# An antibody Fv against the divalent cation tolerance protein CutA

The binder covers a patch of CutA from Euryarchaeota made of two helices, their adjoining loops and nearby strands. Acidic side chains flank a more hydrophobic centre, where a proline-containing loop offers its backbone for hydrogen bonding. All structures and binding outcomes here are computed, not measured.

Target: MESDEHNQVVVVFCTVPSGSAHTIAGELLDKHLAACVNIFPVRSMYRWEGSLCDDSEDLLIIKTCAGKSSLLTEVLVSIHPYAVPEVLCLPVQGGFSGYLSWVVGEVYPAHSNS

Starting Fv: VH: EVQLVQSGAEVKKPGASVKVSCKASGYTFLHYEIYWVRQAPGQGLEWIGEIIPVNGVTNFNEKFKSRATLTVDTSTSTAYLELSSLRSEDTAVYYCARMLVSTYWGQGTLVTVSS VL: DIQMTQSPSSLSASVGDRVTITCKASQNKRFAVAWFQQKPGKAPKGLIRSTSTLESGVPSRFSGSGSGTDFTLTISSLQPEDFATYYCQQYASVPTTFGQGTKVEIK

Here is the predicted structure of the unmutated complex.
């Protein structure tokens, strides 16, 4: 029962330009690739092709299941406005069981067999 | 299928306002931003602004910010562009669009501004 | 603001030719580009997003590539229905901006 790895809740971090966050989050919800997407404004510093960059962006904090993480990554990369988008999958070590069960239920809806 | 259907052509005098509608169907209206783009005769595409239907938040091209208003009516899945203080150089086809994930454009609304 | 400059502004080619349209950004901002096709009297149609991802229903003769400031749209074997004007777009930085367009005429 506890060995069901594809139902393990994971968190995926993905940064997006301001102005695209809601559409990307909406697509993930519509496709049941995520149960919840937090949209959090960030300032980002990094190098890109030798230049120092300093941008205002949004961080998507995506709650989903391990069994969906590969497809989620593929979808994010296919729609992302950036050439090399940040998509990082982090395991969830534990949490409130009610929330974790809700995430699994949203990502794997029981009515999809109809 | 996704459709964006716009209101009909308008003829306006300088100084008037115009309000163009864009009725969306075939998708979850609240989940996707609506973009407004215009194209003057023989010219390229120019972004006016965008609106997030779920909360009404807008972003504008600075060129239009003082004259453009973007709104939505979520009960009818309809977005609106209102452009005030019209000038002859505002003569253009005005498009609504849903971009980013999959691209859908309205059919366009010709707005002609002449005295 | 990021300016997108296309070249050439127009071209003529024969059916079957390989056509390349370029789009250069005024700054290197790690963005991808989209490409649009517009036929006279019609709304633009999406071809490519994220620099190289074909939109659904777009023929495989269309491809996109590029990085940094330099992006290309390629039509590998031009067909009569490809007569149109083509636009690139950056959509990562506000305001989103379009190239001025490239008109492709079929001989």

Binder residues carry H: or L: for the heavy or light chain, and unprefixed residues belong to the target. Numbering is sequential along each chain and follows no antibody scheme.

At the start, H:H31, H:Y32 and H:E33 line the helix bearing T23, E27 and D30, while H:L100 and H:V101 bridge it to P81 and I79. The light chain follows S78 through A83, and L:R30 reaches across to the strands. Each mutant is compared with the parent sequence, the best design up to that point.

## The heavy-chain loops and light-chain contacts

With H:L100F in place, the binder is predicted to underperform the parent sequence. This CDR-H3 leucine nestles among S20, T23, I24 and P81. The mutant cannot be placed reliably, but a rigid ring may be too bulky for that space. The leucine stays.

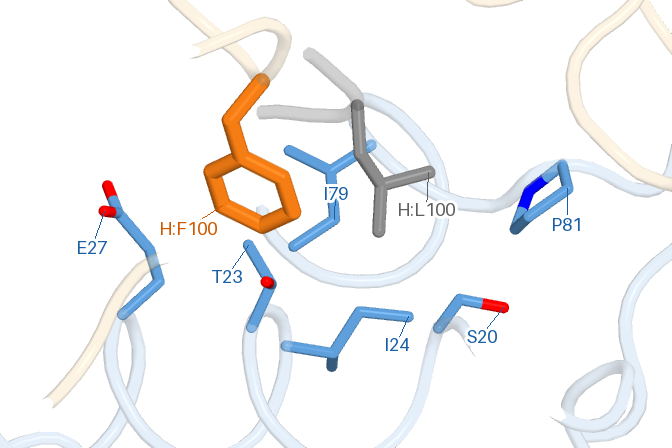
H:L100F near T23, I24 and P81, with the old side chain gray, the new one orange and target residues blue. Throughout, dashed lines are the polar contacts of just the one model drawn; the description keeps to bonds found in a majority of the models.

H:T28I + H:E33Y is likely a setback and is dropped. In CDR-H1, H:T28 only grazes D30, whereas H:E33 hydrogen-bonds to T23 through both backbone and side chain. Losing the carboxylate may be the cost, though the mutant's contacts are uncertain.

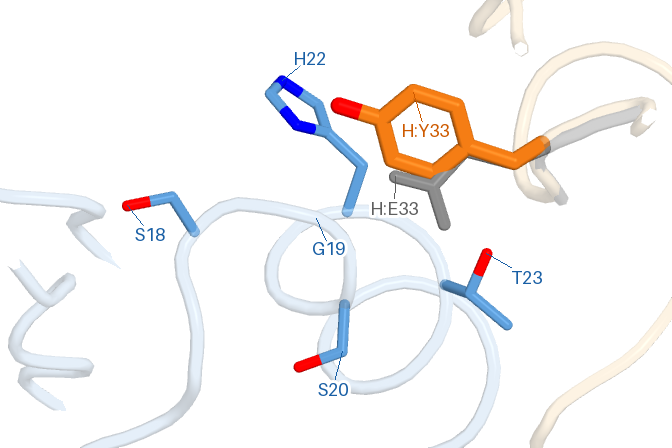
H:E33Y beside G19, H22 and T23.

Under H:N55H + L:A92D, predicted binding is far worse, and the parent sequence stands. H:N55 in CDR-H2 hardly reaches H22, while L:A92 in CDR-L3 rests against P81 and Y82. No dependable structure emerges, but a charge pressed against those rings could be costly to desolvate.

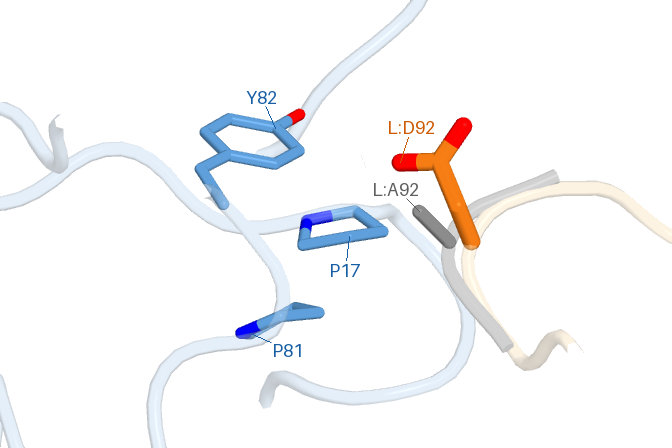
L:A92D beside P17, P81 and Y82.

With H:Y32F + L:R49Y in place, the modelled binder falls far below the parent sequence. Phenylalanine lacks the hydroxyl that lets H:Y32 bond to E27 and D30. The framework substitution removes an arginine that lies against I79 and bonds to the S78 backbone. Without a trustworthy pose, either loss is a candidate, and neither substitution is kept.

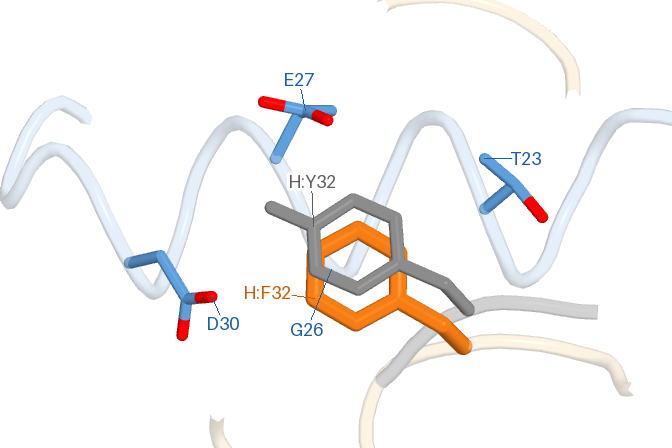
H:Y32F beside T23, E27 and D30.

H:Y32M + L:T53A is likely a step backward and is discarded. L:T53 in CDR-L2 only brushes S78. The new contacts are unresolved, but methionine has neither tyrosine's ring to lay against T23 and E27 nor its hydroxyl, which may explain the decline.

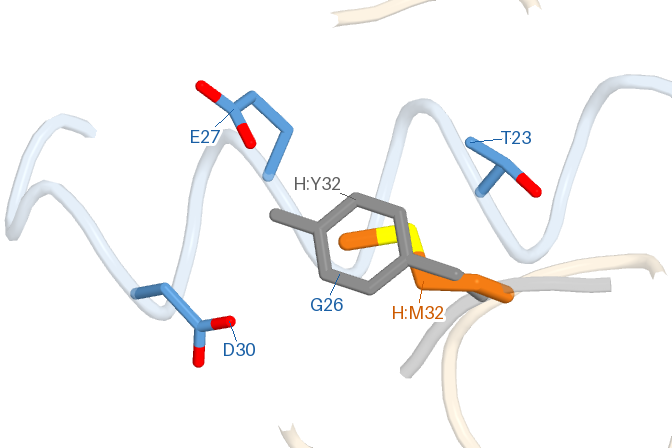
H:Y32M beside T23, E27 and D30.

## Around T23 and P81

Under H:L100I + L:F31L, computed binding is far better, and this mutant becomes the parent sequence. Isoleucine keeps S20 and I24 but gives up packing against T23 and P81, and CDR-L1 position L:31 still touches the target only lightly. Nearby, L:A32 settles against P81, L:S50 meets I79, and L:T53 takes over from L:S50 in bonding to the S78 backbone. The light chain may be seating more closely, though neither substitution can be credited alone.

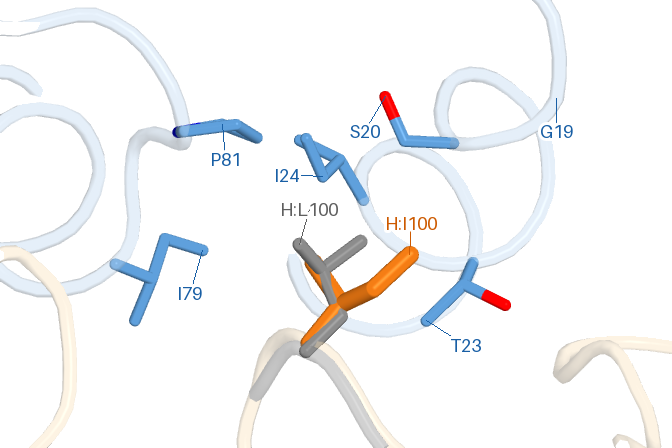
H:L100I among S20, T23, I24 and P81.

With H:E33Y alone, the binder is expected to underperform the parent sequence. Tyrosine reaches G19 and keeps the backbone bond to T23, and H:I100 regains contact with T23. The side-chain hydrogen bonding that glutamate can offer may matter more, but this parent shows only the backbone bond, so the contacts leave the decline unexplained. Glutamate stays.

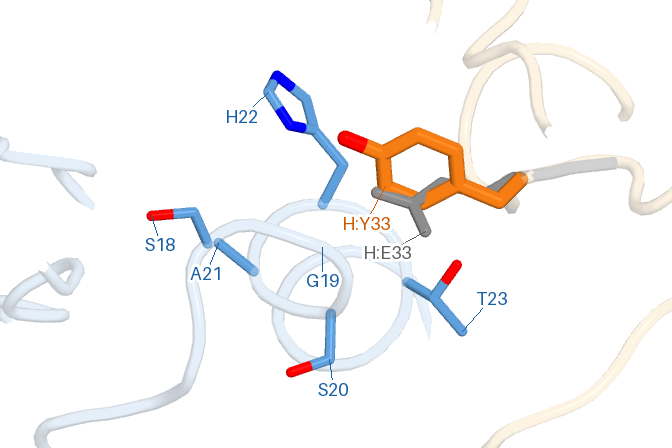
H:E33Y near G19, A21 and T23.

L:Y91A is likely an improvement and is carried forward. The CDR-L3 tyrosine presses on P81, whereas alanine merely skims P17 and P81. Since less contact fares better, the ring may crowd the interface or strain its own loop.

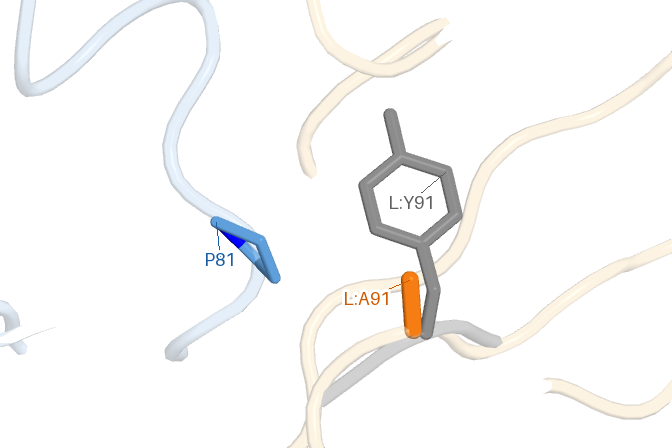
L:Y91A beside P81.

## Along the two target helices

Under L:R49Y + L:T53S, predicted binding is worse, so the pair is dropped. Tyrosine covers S78 as well as I79. Serine keeps the bond to the S78 backbone but loses threonine's packing there, and H:H31 no longer packs against D30. The added ring apparently does not repay the lost charge or methyl group.

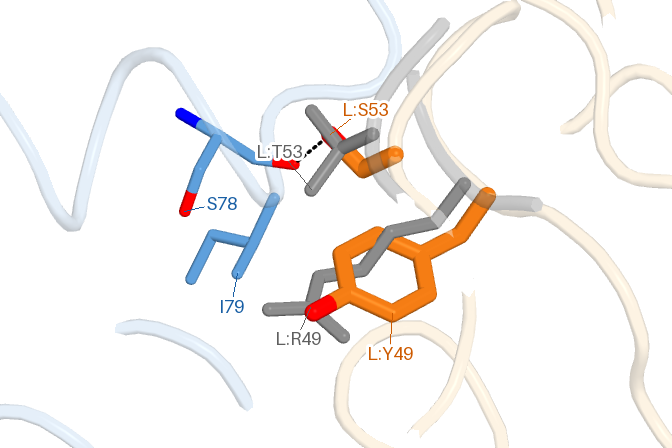
L:R49Y + L:T53S beside S78 and I79.

With H:V101S in place, the binder is predicted to roughly match the parent sequence, which keeps its valine. Valine lies against T23, E27 and I79, while serine loses T23 and adds a hydrogen bond to E27. H:H31 also shifts its packing from D30 to L29. The polar gain seems to offset the nonpolar loss.

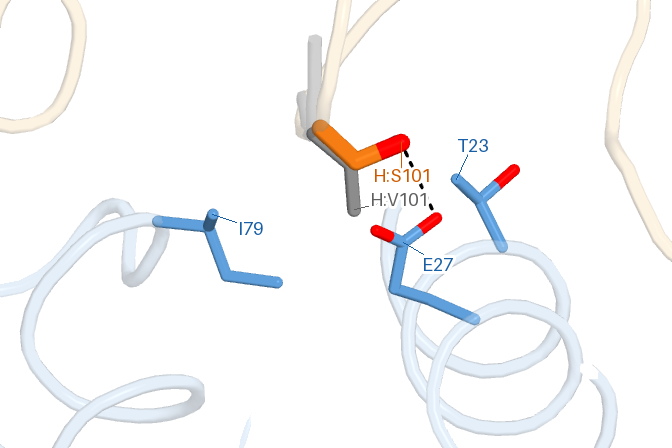
H:V101S among T23, E27 and I79.

H:I52T + L:V94L is likely a gain, and both enter the parent sequence. In CDR-H2, threonine preserves the contact with H22 using a smaller, more polar side chain. In CDR-L3, valine scarcely meets G19, but the longer leucine lies against S18, and H:I100 picks up P81. The extra reach may help, although the substitutions are not tested separately.

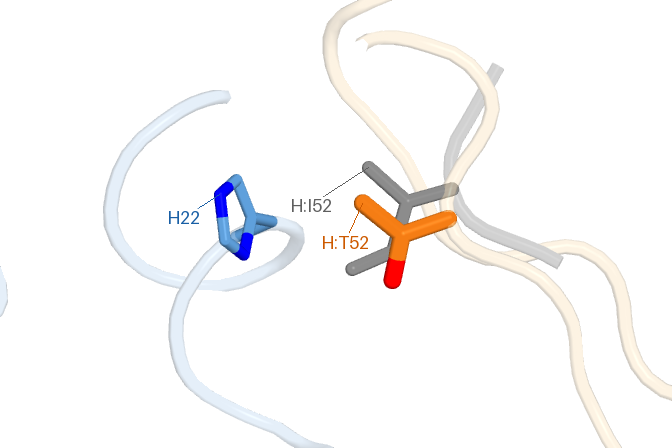
H:I52T beside H22.

## The light chain from V77 to A83

Under L:S50P + L:A92Q, modelled binding is far worse, and neither is kept. Proline touches P81 but cannot donate serine's hydrogen bonds to the V77 and H80 backbone. Glutamine keeps Y82 and loses P81, as H:I100 and L:A32 also leave P81 and H:V101 leaves T23. A new backbone bond from L:K29 to W48 seems poor compensation for a loosened centre.

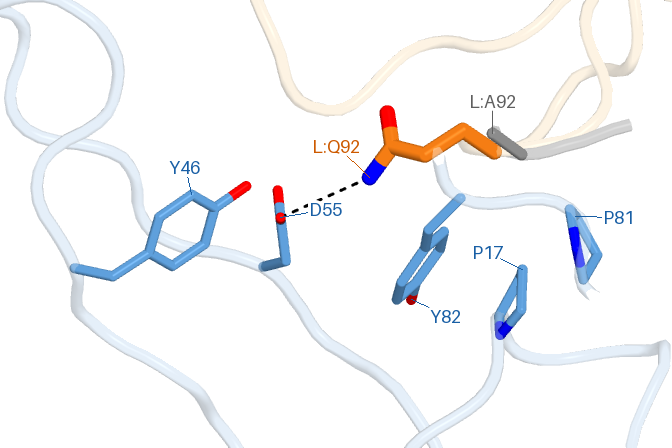
L:A92Q near Y46, P81 and Y82.

With L:K29R + L:L31H in place, the binder is predicted to trail the parent sequence by a wide margin. Arginine forms a salt bridge with D55, and histidine rests on A83. However, the backbone-to-backbone bond between L:A32 and P81 disappears, along with the contacts of L:R49 with I79 and H:V101 with T23. These losses probably outweigh the gains at the edge, and the pair is set aside.

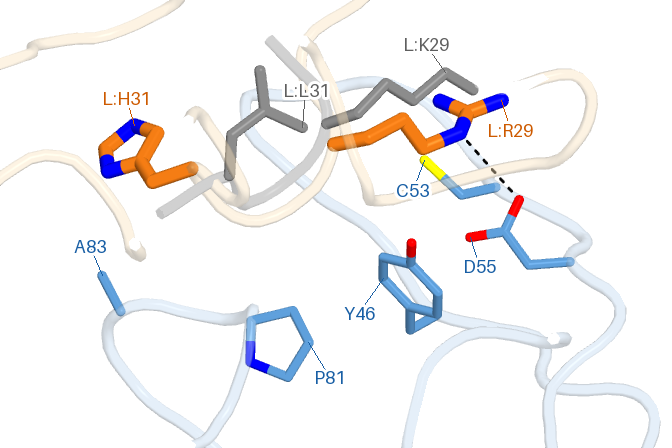
L:K29R + L:L31H near D55, P81 and A83.

H:N55I + L:L31R is likely a large setback and is not retained. Both positions remain marginal, H:55 by H22 and L:31 by P81 and A83. Yet L:A32 stops packing against P81, L:S50 leaves I79, and L:T53 loses its bond to S78. These same contacts arrived with H:L100I + L:F31L, suggesting that L:31 influences how its neighbours sit.

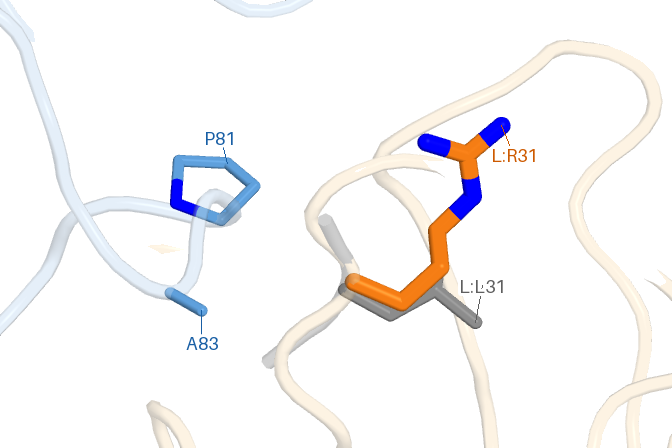
L:L31R beside P81 and A83.

Under H:Y32F + L:S50R, computed binding is far worse, leaving the parent sequence unchanged. Arginine extends serine's hydrogen bonding to the backbone of Y82 and A83 and lies along V77, S78 and I79. Meanwhile, phenylalanine loses E27 and D30, H:I100 loses I24 and P81, and H:V101 loses T23. The missing hydroxyl, a bulky arginine displacing CDR-H3, or both could be responsible.

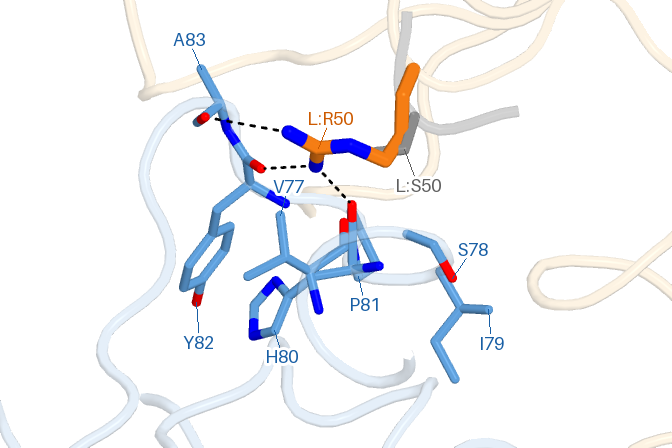
L:S50R beside the target stretch from V77 to A83.

## The whole interface

The best design carries H:I52T + H:L100I + L:F31L + L:Y91A + L:V94L. It is predicted to bind far better than the starting Fv, and its interface is modelled with confidence.

Final Fv: VH: EVQLVQSGAEVKKPGASVKVSCKASGYTFLHYEIYWVRQAPGQGLEWIGEITPVNGVTNFNEKFKSRATLTVDTSTSTAYLELSSLRSEDTAVYYCARMIVSTYWGQGTLVTVSS VL: DIQMTQSPSSLSASVGDRVTITCKASQNKRLAVAWFQQKPGKAPKGLIRSTSTLESGVPSRFSGSGSGTDFTLTISSLQPEDFATYYCQQAASLPTTFGQGTKVEIK

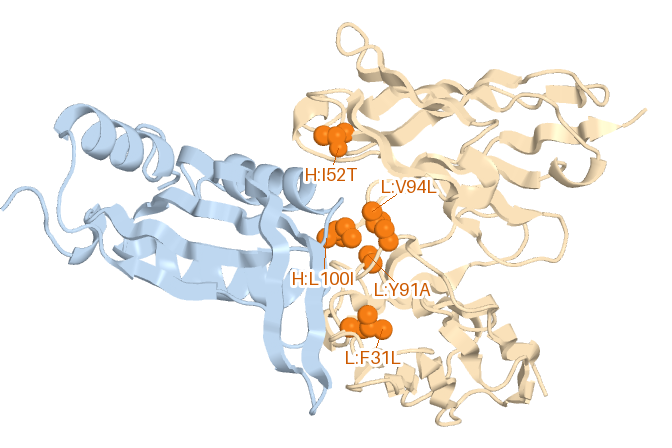
The final complex, with the target pale blue, the binder pale orange and side chains that differ from the start as orange spheres.

The predictions favor aliphatic side chains around the target's I24 and P81: isoleucine at H:100 together with leucine at L:31, and small alanines at L:91 and L:92. Threonine at H:52 paired with leucine at L:94 suits the edge at H22 and S18, while H:101 accepts valine or serine.

Around this centre, the favored design keeps its polar anchors. H:Y32 bonds to E27 and D30, H:H31 to D30, and H:E33 to T23. L:A32, L:S50 and L:T53 hold the target backbone between V77 and P81, with L:R49 against I79. L:N28 bonds to W48 and E49, and L:R30 pairs with D55 and E57, though neither position is varied.

The predictions disfavor phenylalanine at H:100 and tyrosine at H:33 or L:91. On the weaker evidence of paired substitutions, they also argue against replacing H:Y32 or L:R49, enlarging L:S50 or L:A92, and placing histidine or arginine at L:31. New contacts are not expected to pay when they loosen the hold on I79 and P81.